# A nanobody against a bacterial DUF3024 domain-containing protein

The target, a DUF3024 domain-containing protein: MALSEFERKRVEKVMEAFMERRRPPAHVRDRLDFVWRLEGQSVSLYEVRPLMDDASRIVENPVFKATFVRKSGRWKLYWQRADLKWHGYDPHPELASLEDVLQVVEKDEYACFFG

The starting nanobody, numbered sequentially along its chain: QVQLVESGGGLVQAGGSLRLSCGASGTISSLFSIGWYRQASGKQRELVASIYLGWYRRYADSVKGRFTISRDNAKNTVYLQMNSLKPEDTAVYYCKALLVTPEDDYDYWGQGTQVTVSS

The predicted pose of the binder on its target:
Amino acid sequence: MALSEFERKRVEKVMEAFMERRRPPAHVRDRLDFVWRLEGQSVSLYEVRPLMDDASRIVENPVFKATFVRKSGRWKLYWQRADLKWHGYDPHPELASLEDVLQVVEKDEYACFFG
Amino acid sequence: QVQLVESGGGLVQAGGSLRLSCGASGTISSLFSIGWYRQASGKQRELVASIYLGWYRRYADSVKGRFTISRDNAKNTVYLQMNSLKPEDTAVYYCKALLVTPEDDYDYWGQGTQVTVSS
């Protein structure tokens, strides 16, 4: 179940606006960067940084995954726990828009997404 | 050039609260990070909480849920709200800023403020 071309373009617009707001300047991206991906109906964001103990290794740490539910038009929000599995984000398991997902993630009220 | 001045430390009973302030002279909007480290007597200095890129916050595991870092850009000030304090939180707390430019990194440290939590 893939997104339509219109739906993909809307996701791209939202995520590009997020990146414009939140992506680090180019000269610091070797210390901290973000990348996002659209795979099927899921948008995911990753923190990109060197390993704390080995600066030569760059890792992508999951921040969130949001899956579009076509029937409801809503987005299910997930975060990754220490077991490295995606879990529903209990405070806001579903949101009306991808923009709302990003606001919840940026606030990170319970320190689940960043840190 | 950034200069950092901490305030708000003191003596408090376990379970109590304190709010630390770090006033910055100079522009903090372009800093890679600004936040708080602490050093207990005889121990290494450790990260407590920091704000990266003006929005992205990280906390030490030992303080999550008890401490909150925040920033007031108009006042050029960073705060650490410390709740449910424990004797293990006793330390000198330092404000620290990191500026990353294309050419170099610049560390700025405050002088520190003592926090003592009695049982």

The structures and effects on binding that follow were predicted rather than measured, so take them as presumably reasonable guesses.

## The aromatic side chains and the CDR3 loop

Let's begin in the binder's CDR1, where F32K sent computed binding sharply down. The phenylalanine had rested against target V28, L32 and R31, and the mutant could not be placed reliably. Lysine probably suited this spot poorly, bringing a positive charge to a greasy patch bordered by arginine.

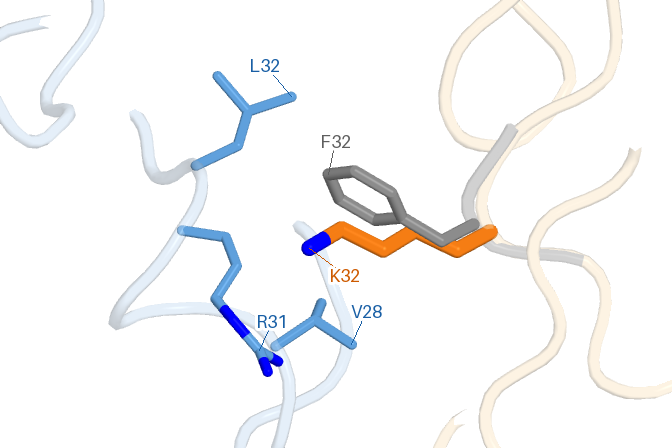
F32K laid onto the earlier design's pose near target V28, R31 and L32, with the old side chain gray, the new one orange and target residues blue. Here and below, any dashes link polar atoms that lie close in one sampled model; only those that persist from model to model count as bonds in the text.

The next mutant paired Y56D in CDR2 with T101N in CDR3, and computed binding fell steeply. Y56 had lain against target L32, E47 and F114, with a hydrogen bond to E47, whereas T101 only grazed target H27. No dependable pose emerged. I would suspect the aspartate, which removed a ring and brought negative charge toward E47, but the substitutions were not separated.

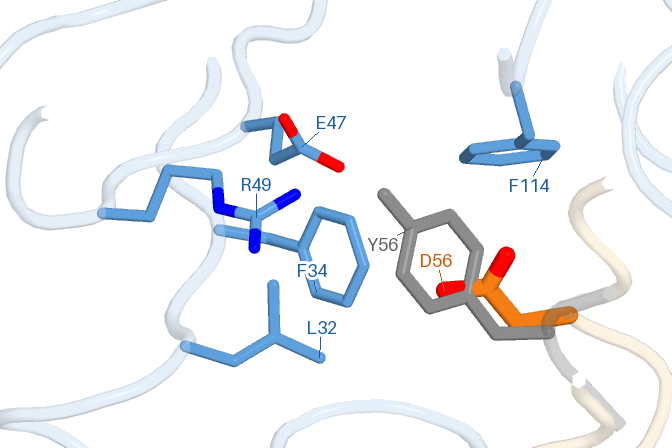
Y56D laid onto the earlier design's pose, with target L32, F34, E47, R49 and F114.

With P102I in CDR3, computed binding held about level. Isoleucine leaned on target H27 just as proline had, so the proline ring itself seemed dispensable. The starting sequence remained the best design so far.

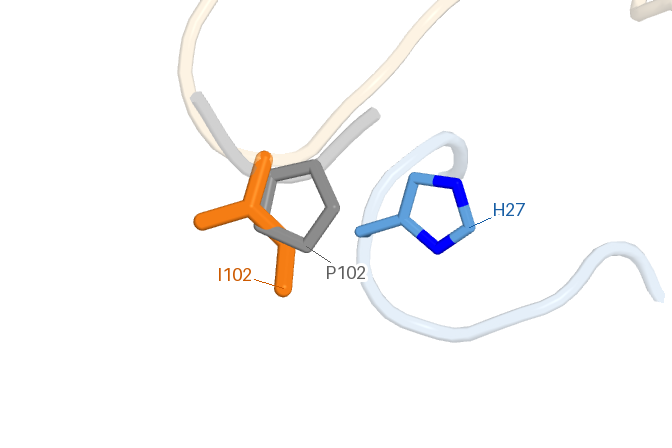
P102I beside target H27.

Combining Y56H with P102N drove computed binding far down. The mutant's placement was uncertain, so we cannot tell what became of the tyrosine's contacts or the proline's contact with target H27. Both replacements were more polar, and either could have been responsible.

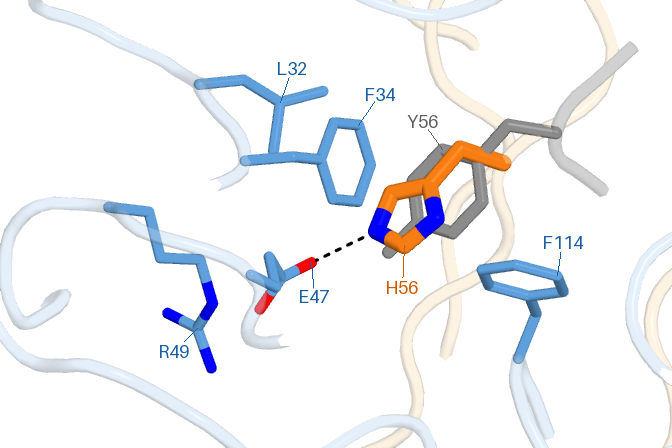
Y56H with target L32, F34, E47, R49 and F114.

On its own, Y56R lowered computed binding. You might expect arginine to pair with target E47, but the prediction settled on no trustworthy arrangement. A flexible, charged side chain was plausibly a poor substitute for a ring against target L32 and F114.

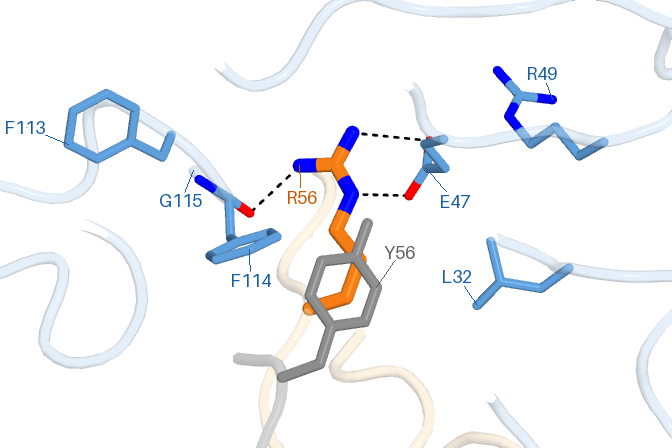
Y56R with target L32, E47, R49 and F114.

T101L left computed binding essentially unchanged. Like threonine, leucine merely brushed target H27, so its extra hydrophobic surface apparently found little to cover.

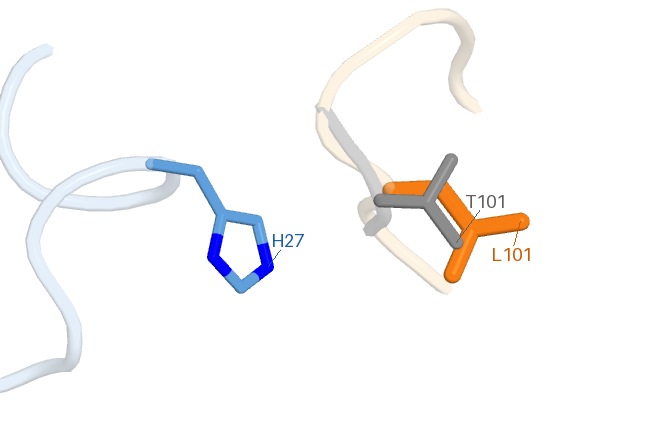
T101L beside target H27.

When Y56R came together with L53M, also in CDR2, computed binding went down. Methionine kept the leucine's contact with target P24 and reached L32. Arginine formed a salt bridge with target E47 and stayed against F114, but lacked the tyrosine's contact with L32, while binder V100 lost touch with target V28. Notice that a new salt bridge did not guarantee a better design. None of these substitutions was carried forward.

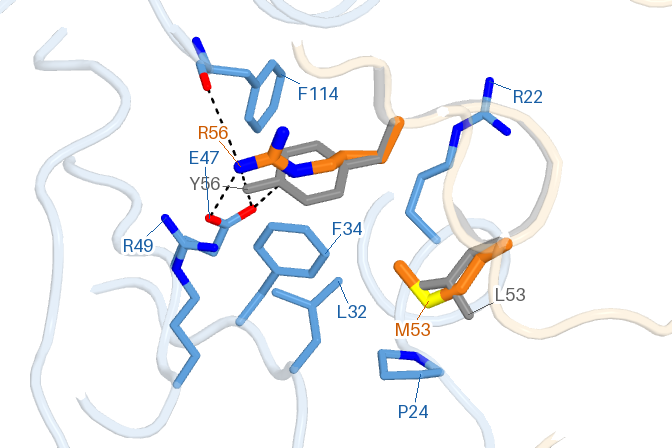
Y56R and L53M with target P24, L32, F34, E47 and F114.

## Around the target's P24, H27 and L32

L53T reduced computed binding. Threonine still touched target P24, and binder W55 even gained a hydrogen bond to the backbone of target R22, so the contacts alone did not explain the drop. Perhaps the shorter, more polar side chain covered this nonpolar spot less well.

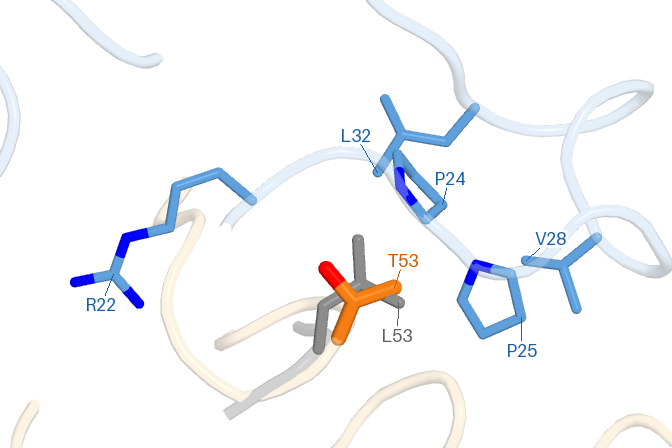
L53T with target R22, P24, P25, V28 and L32.

Over in CDR3, V100I raised computed binding. Isoleucine preserved the valine's backbone hydrogen bond to target H27 and its contact with R31. In this model it no longer touched target V28, and binder F32 lost contact with R31. The slightly larger side chain may have fitted more snugly, though the contacts showed no clear reason for the gain. This mutant became the best design so far.

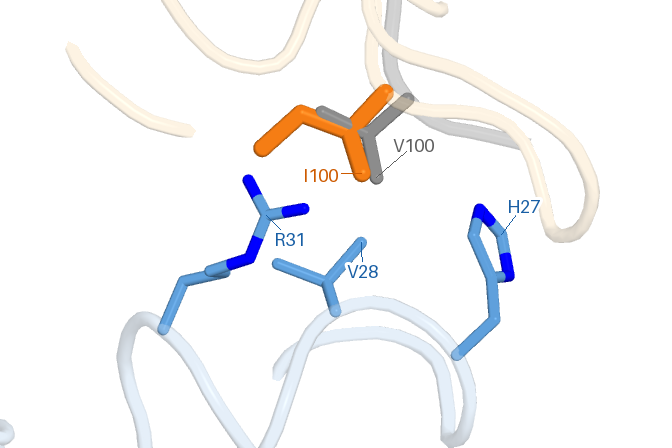
V100I with target H27, V28 and R31.

On that new background, L53V brought computed binding down. Leucine had by now been touching both target P24 and L32, and valine reached only P24. Elsewhere, binder F32 regained target R31, binder Y52 met target L32, and binder W55 gave up target E106 while gaining the hydrogen bond to R22. Since valine is nonpolar and fared poorly like threonine, short length or branching near the backbone seemed a likelier problem than polarity alone.

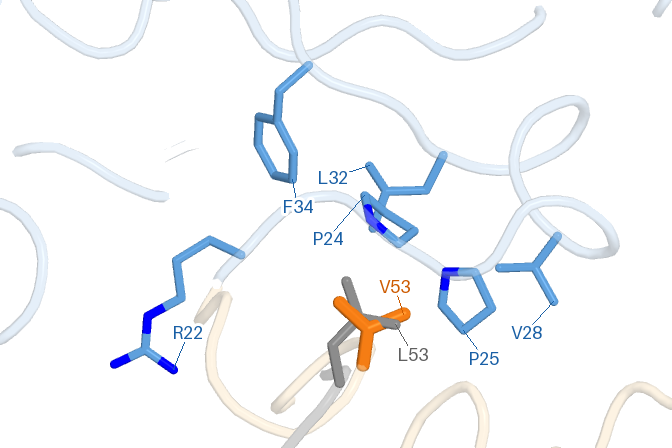
L53V with target R22, P24, V28, L32 and F34.

The CDR2 pair Y56H and Y59Q cut computed binding severely. Histidine retained what the tyrosine had in the best design so far, namely contact with target L32, F34 and F114 and a hydrogen bond to E47. At position 59, contact with target A111 gave way to a hydrogen bond to the G115 backbone. Binder W55 also lost target E106, while binder F32 picked up R31. Reduced hydrophobic burial might account for the fall, but I cannot assign it to either substitution.

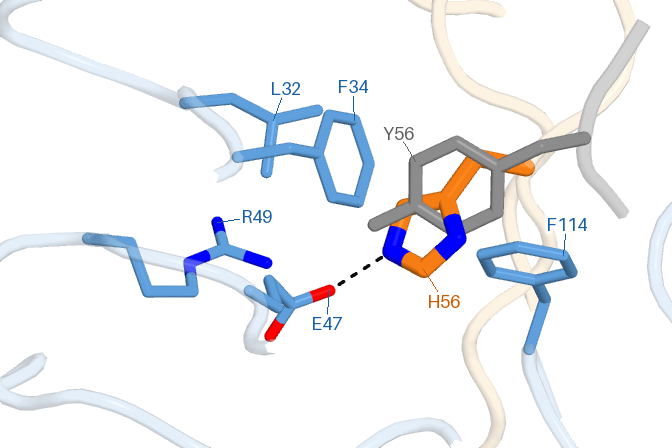
Y56H with target L32, F34, E47, R49 and F114.

Computed binding also dropped a long way with F32L and L53T together. The original side chains had shared target L32, with the phenylalanine also touching V28 and the leucine P24. The mutant had no reliable pose. L53T had already been unfavorable alone, and shrinking both residues may have left this hydrophobic patch poorly covered.

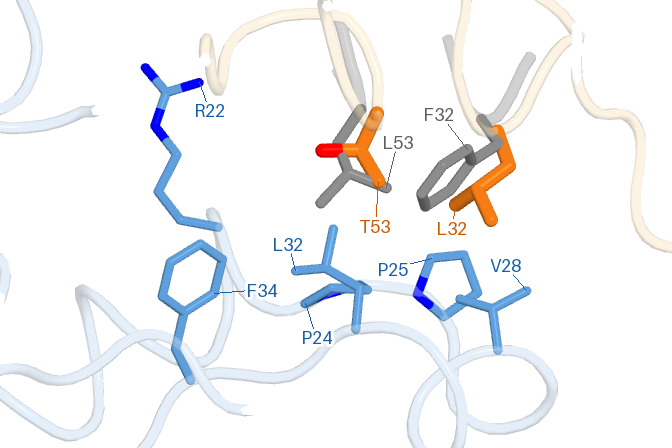
F32L and L53T with target P24, V28, L32 and F34.

I100H produced a large fall in computed binding. Isoleucine had sat against target R31 with its backbone bonded to H27, and the model could not dock the mutant with any certainty. A polar ring presumably fitted badly where the aliphatic valine and isoleucine had served.

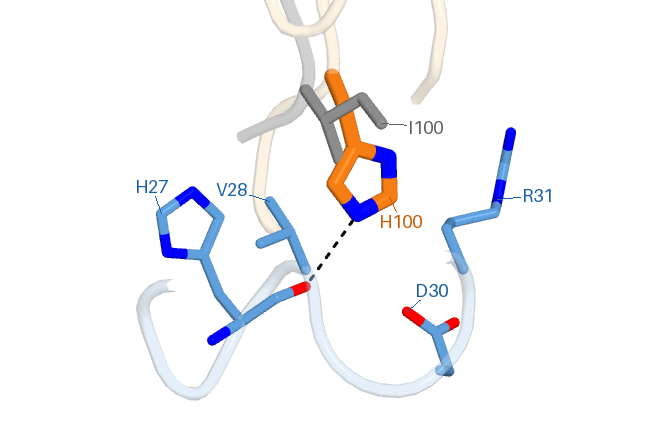
I100H with target H27, V28, D30 and R31.

Next door, T101Y decreased computed binding. The threonine's faint touch on target H27 disappeared, and tyrosine found no consistent partner. So small a change in contacts hardly explained the outcome, although the bulky ring might have disturbed the loop. The V100I mutant remained the best design so far.

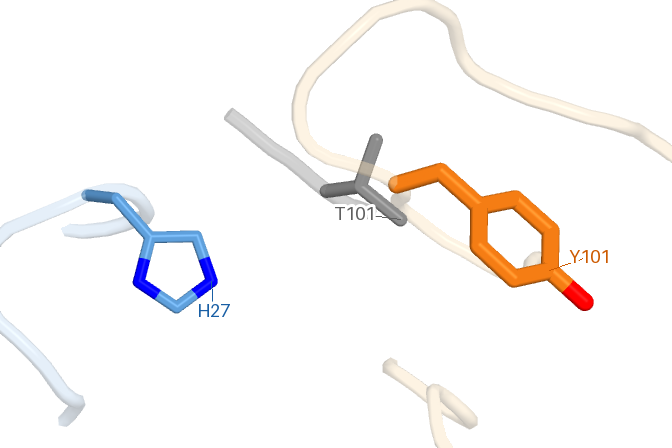
T101Y near target H27.

## CDR2 beside the target's E47 and C-terminal loop

With R58K in CDR2 and D107E in CDR3, computed binding went up. Binder R58 had sat close to the like-charged target R49. Lysine remained near that charge, but added a salt bridge to target E47 and a hydrogen bond to the F114 backbone. Meanwhile, binder Y59 formed a backbone-to-backbone hydrogen bond with target G115, and framework residue K64 lost its own hydrogen bond to G115.

Binder position 107 had no persistent target contact before or after. That made lysine the likelier contributor, though it was never tested alone. Both substitutions joined V100I in the best design so far.

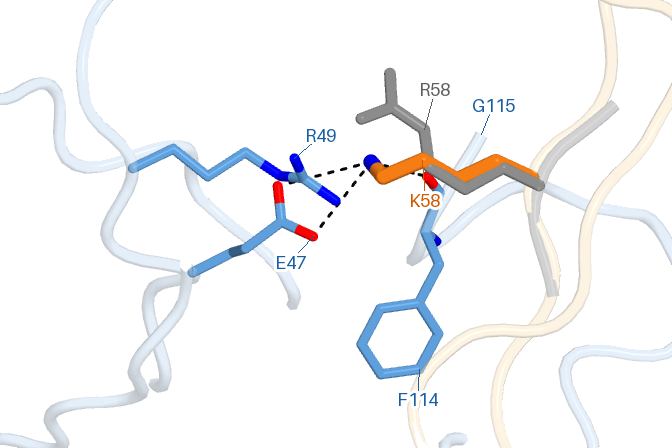
R58K with target E47, R49, F114 and G115.

Then came Y56F, and computed binding rose. Removing the hydroxyl ended the hydrogen bond to target E47, while the ring stayed against L32, F34 and F114. This suggested that the nonpolar ring was what the site valued. With binder K58 now pairing with E47, the hydroxyl may no longer have repaid the cost of taking it out of water. The substitution was kept.

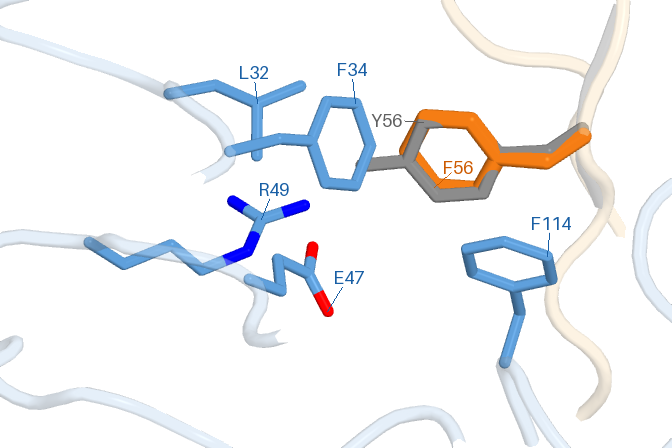
Y56F with target L32, F34, E47, R49 and F114.

R57K made no appreciable difference to computed binding. Arginine had donated a hydrogen bond to the backbone of target K107, whereas lysine only skimmed target F114 and G115. That bond apparently contributed little, and the best design so far retained its arginine.

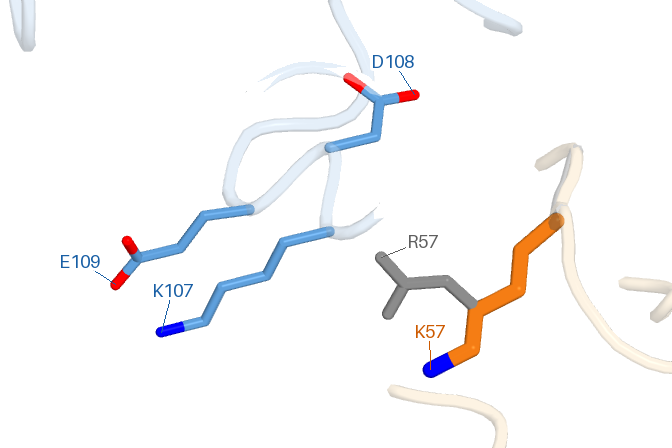
R57K with target K107, D108 and E109.

## What this target wants from a binder

The overall best design carried Y56F, R58K, V100I and D107E. Its computed binding was far above that of the start, and its interface was predicted with confidence.

Its sequence: QVQLVESGGGLVQAGGSLRLSCGASGTISSLFSIGWYRQASGKQRELVASIYLGWFRKYADSVKGRFTISRDNAKNTVYLQMNSLKPEDTAVYYCKALLITPEDDYEYWGQGTQVTVSS

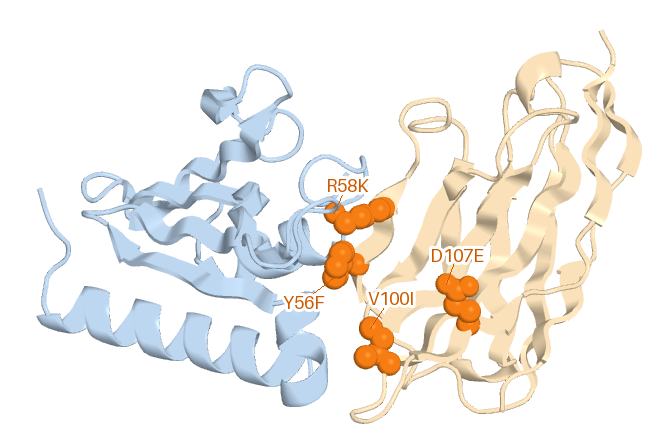
The whole final complex, with the target pale blue, the binder pale orange and the side chains that differ from the start as orange spheres.

So what should we take away? The predictions favored hydrophobic coverage around target L32. That meant phenylalanine at binder position 32 against target V28 and L32, leucine's reach at 53 across P24 and L32, and phenylalanine at 56 against L32, F34 and F114. Binder W55 extended this surface to target R22, F34, E106 and F114, although it was never varied.

In CDR3, the predictions favored an aliphatic residue at 100, preferably isoleucine, which in the final model touched target V28 and R31 with its backbone bonded to H27. Binder D105, also untested, formed a salt bridge with target R31. On the CDR2 side, the favored design had K58 pairing with target E47 and Y59 lying along A111 and G115. There was some freedom for lysine at binder position 57, leucine at 101 and isoleucine at 102.

The predictions argued against lysine at binder position 32, short branched residues at 53, histidine at 100 and tyrosine at 101. Every mutant with a charged residue or histidine at 56 also lost computed binding. Overall, they favored keeping the hydrophobic center covered, with polar contacts around it, over trading that coverage for a hydrogen bond or salt bridge.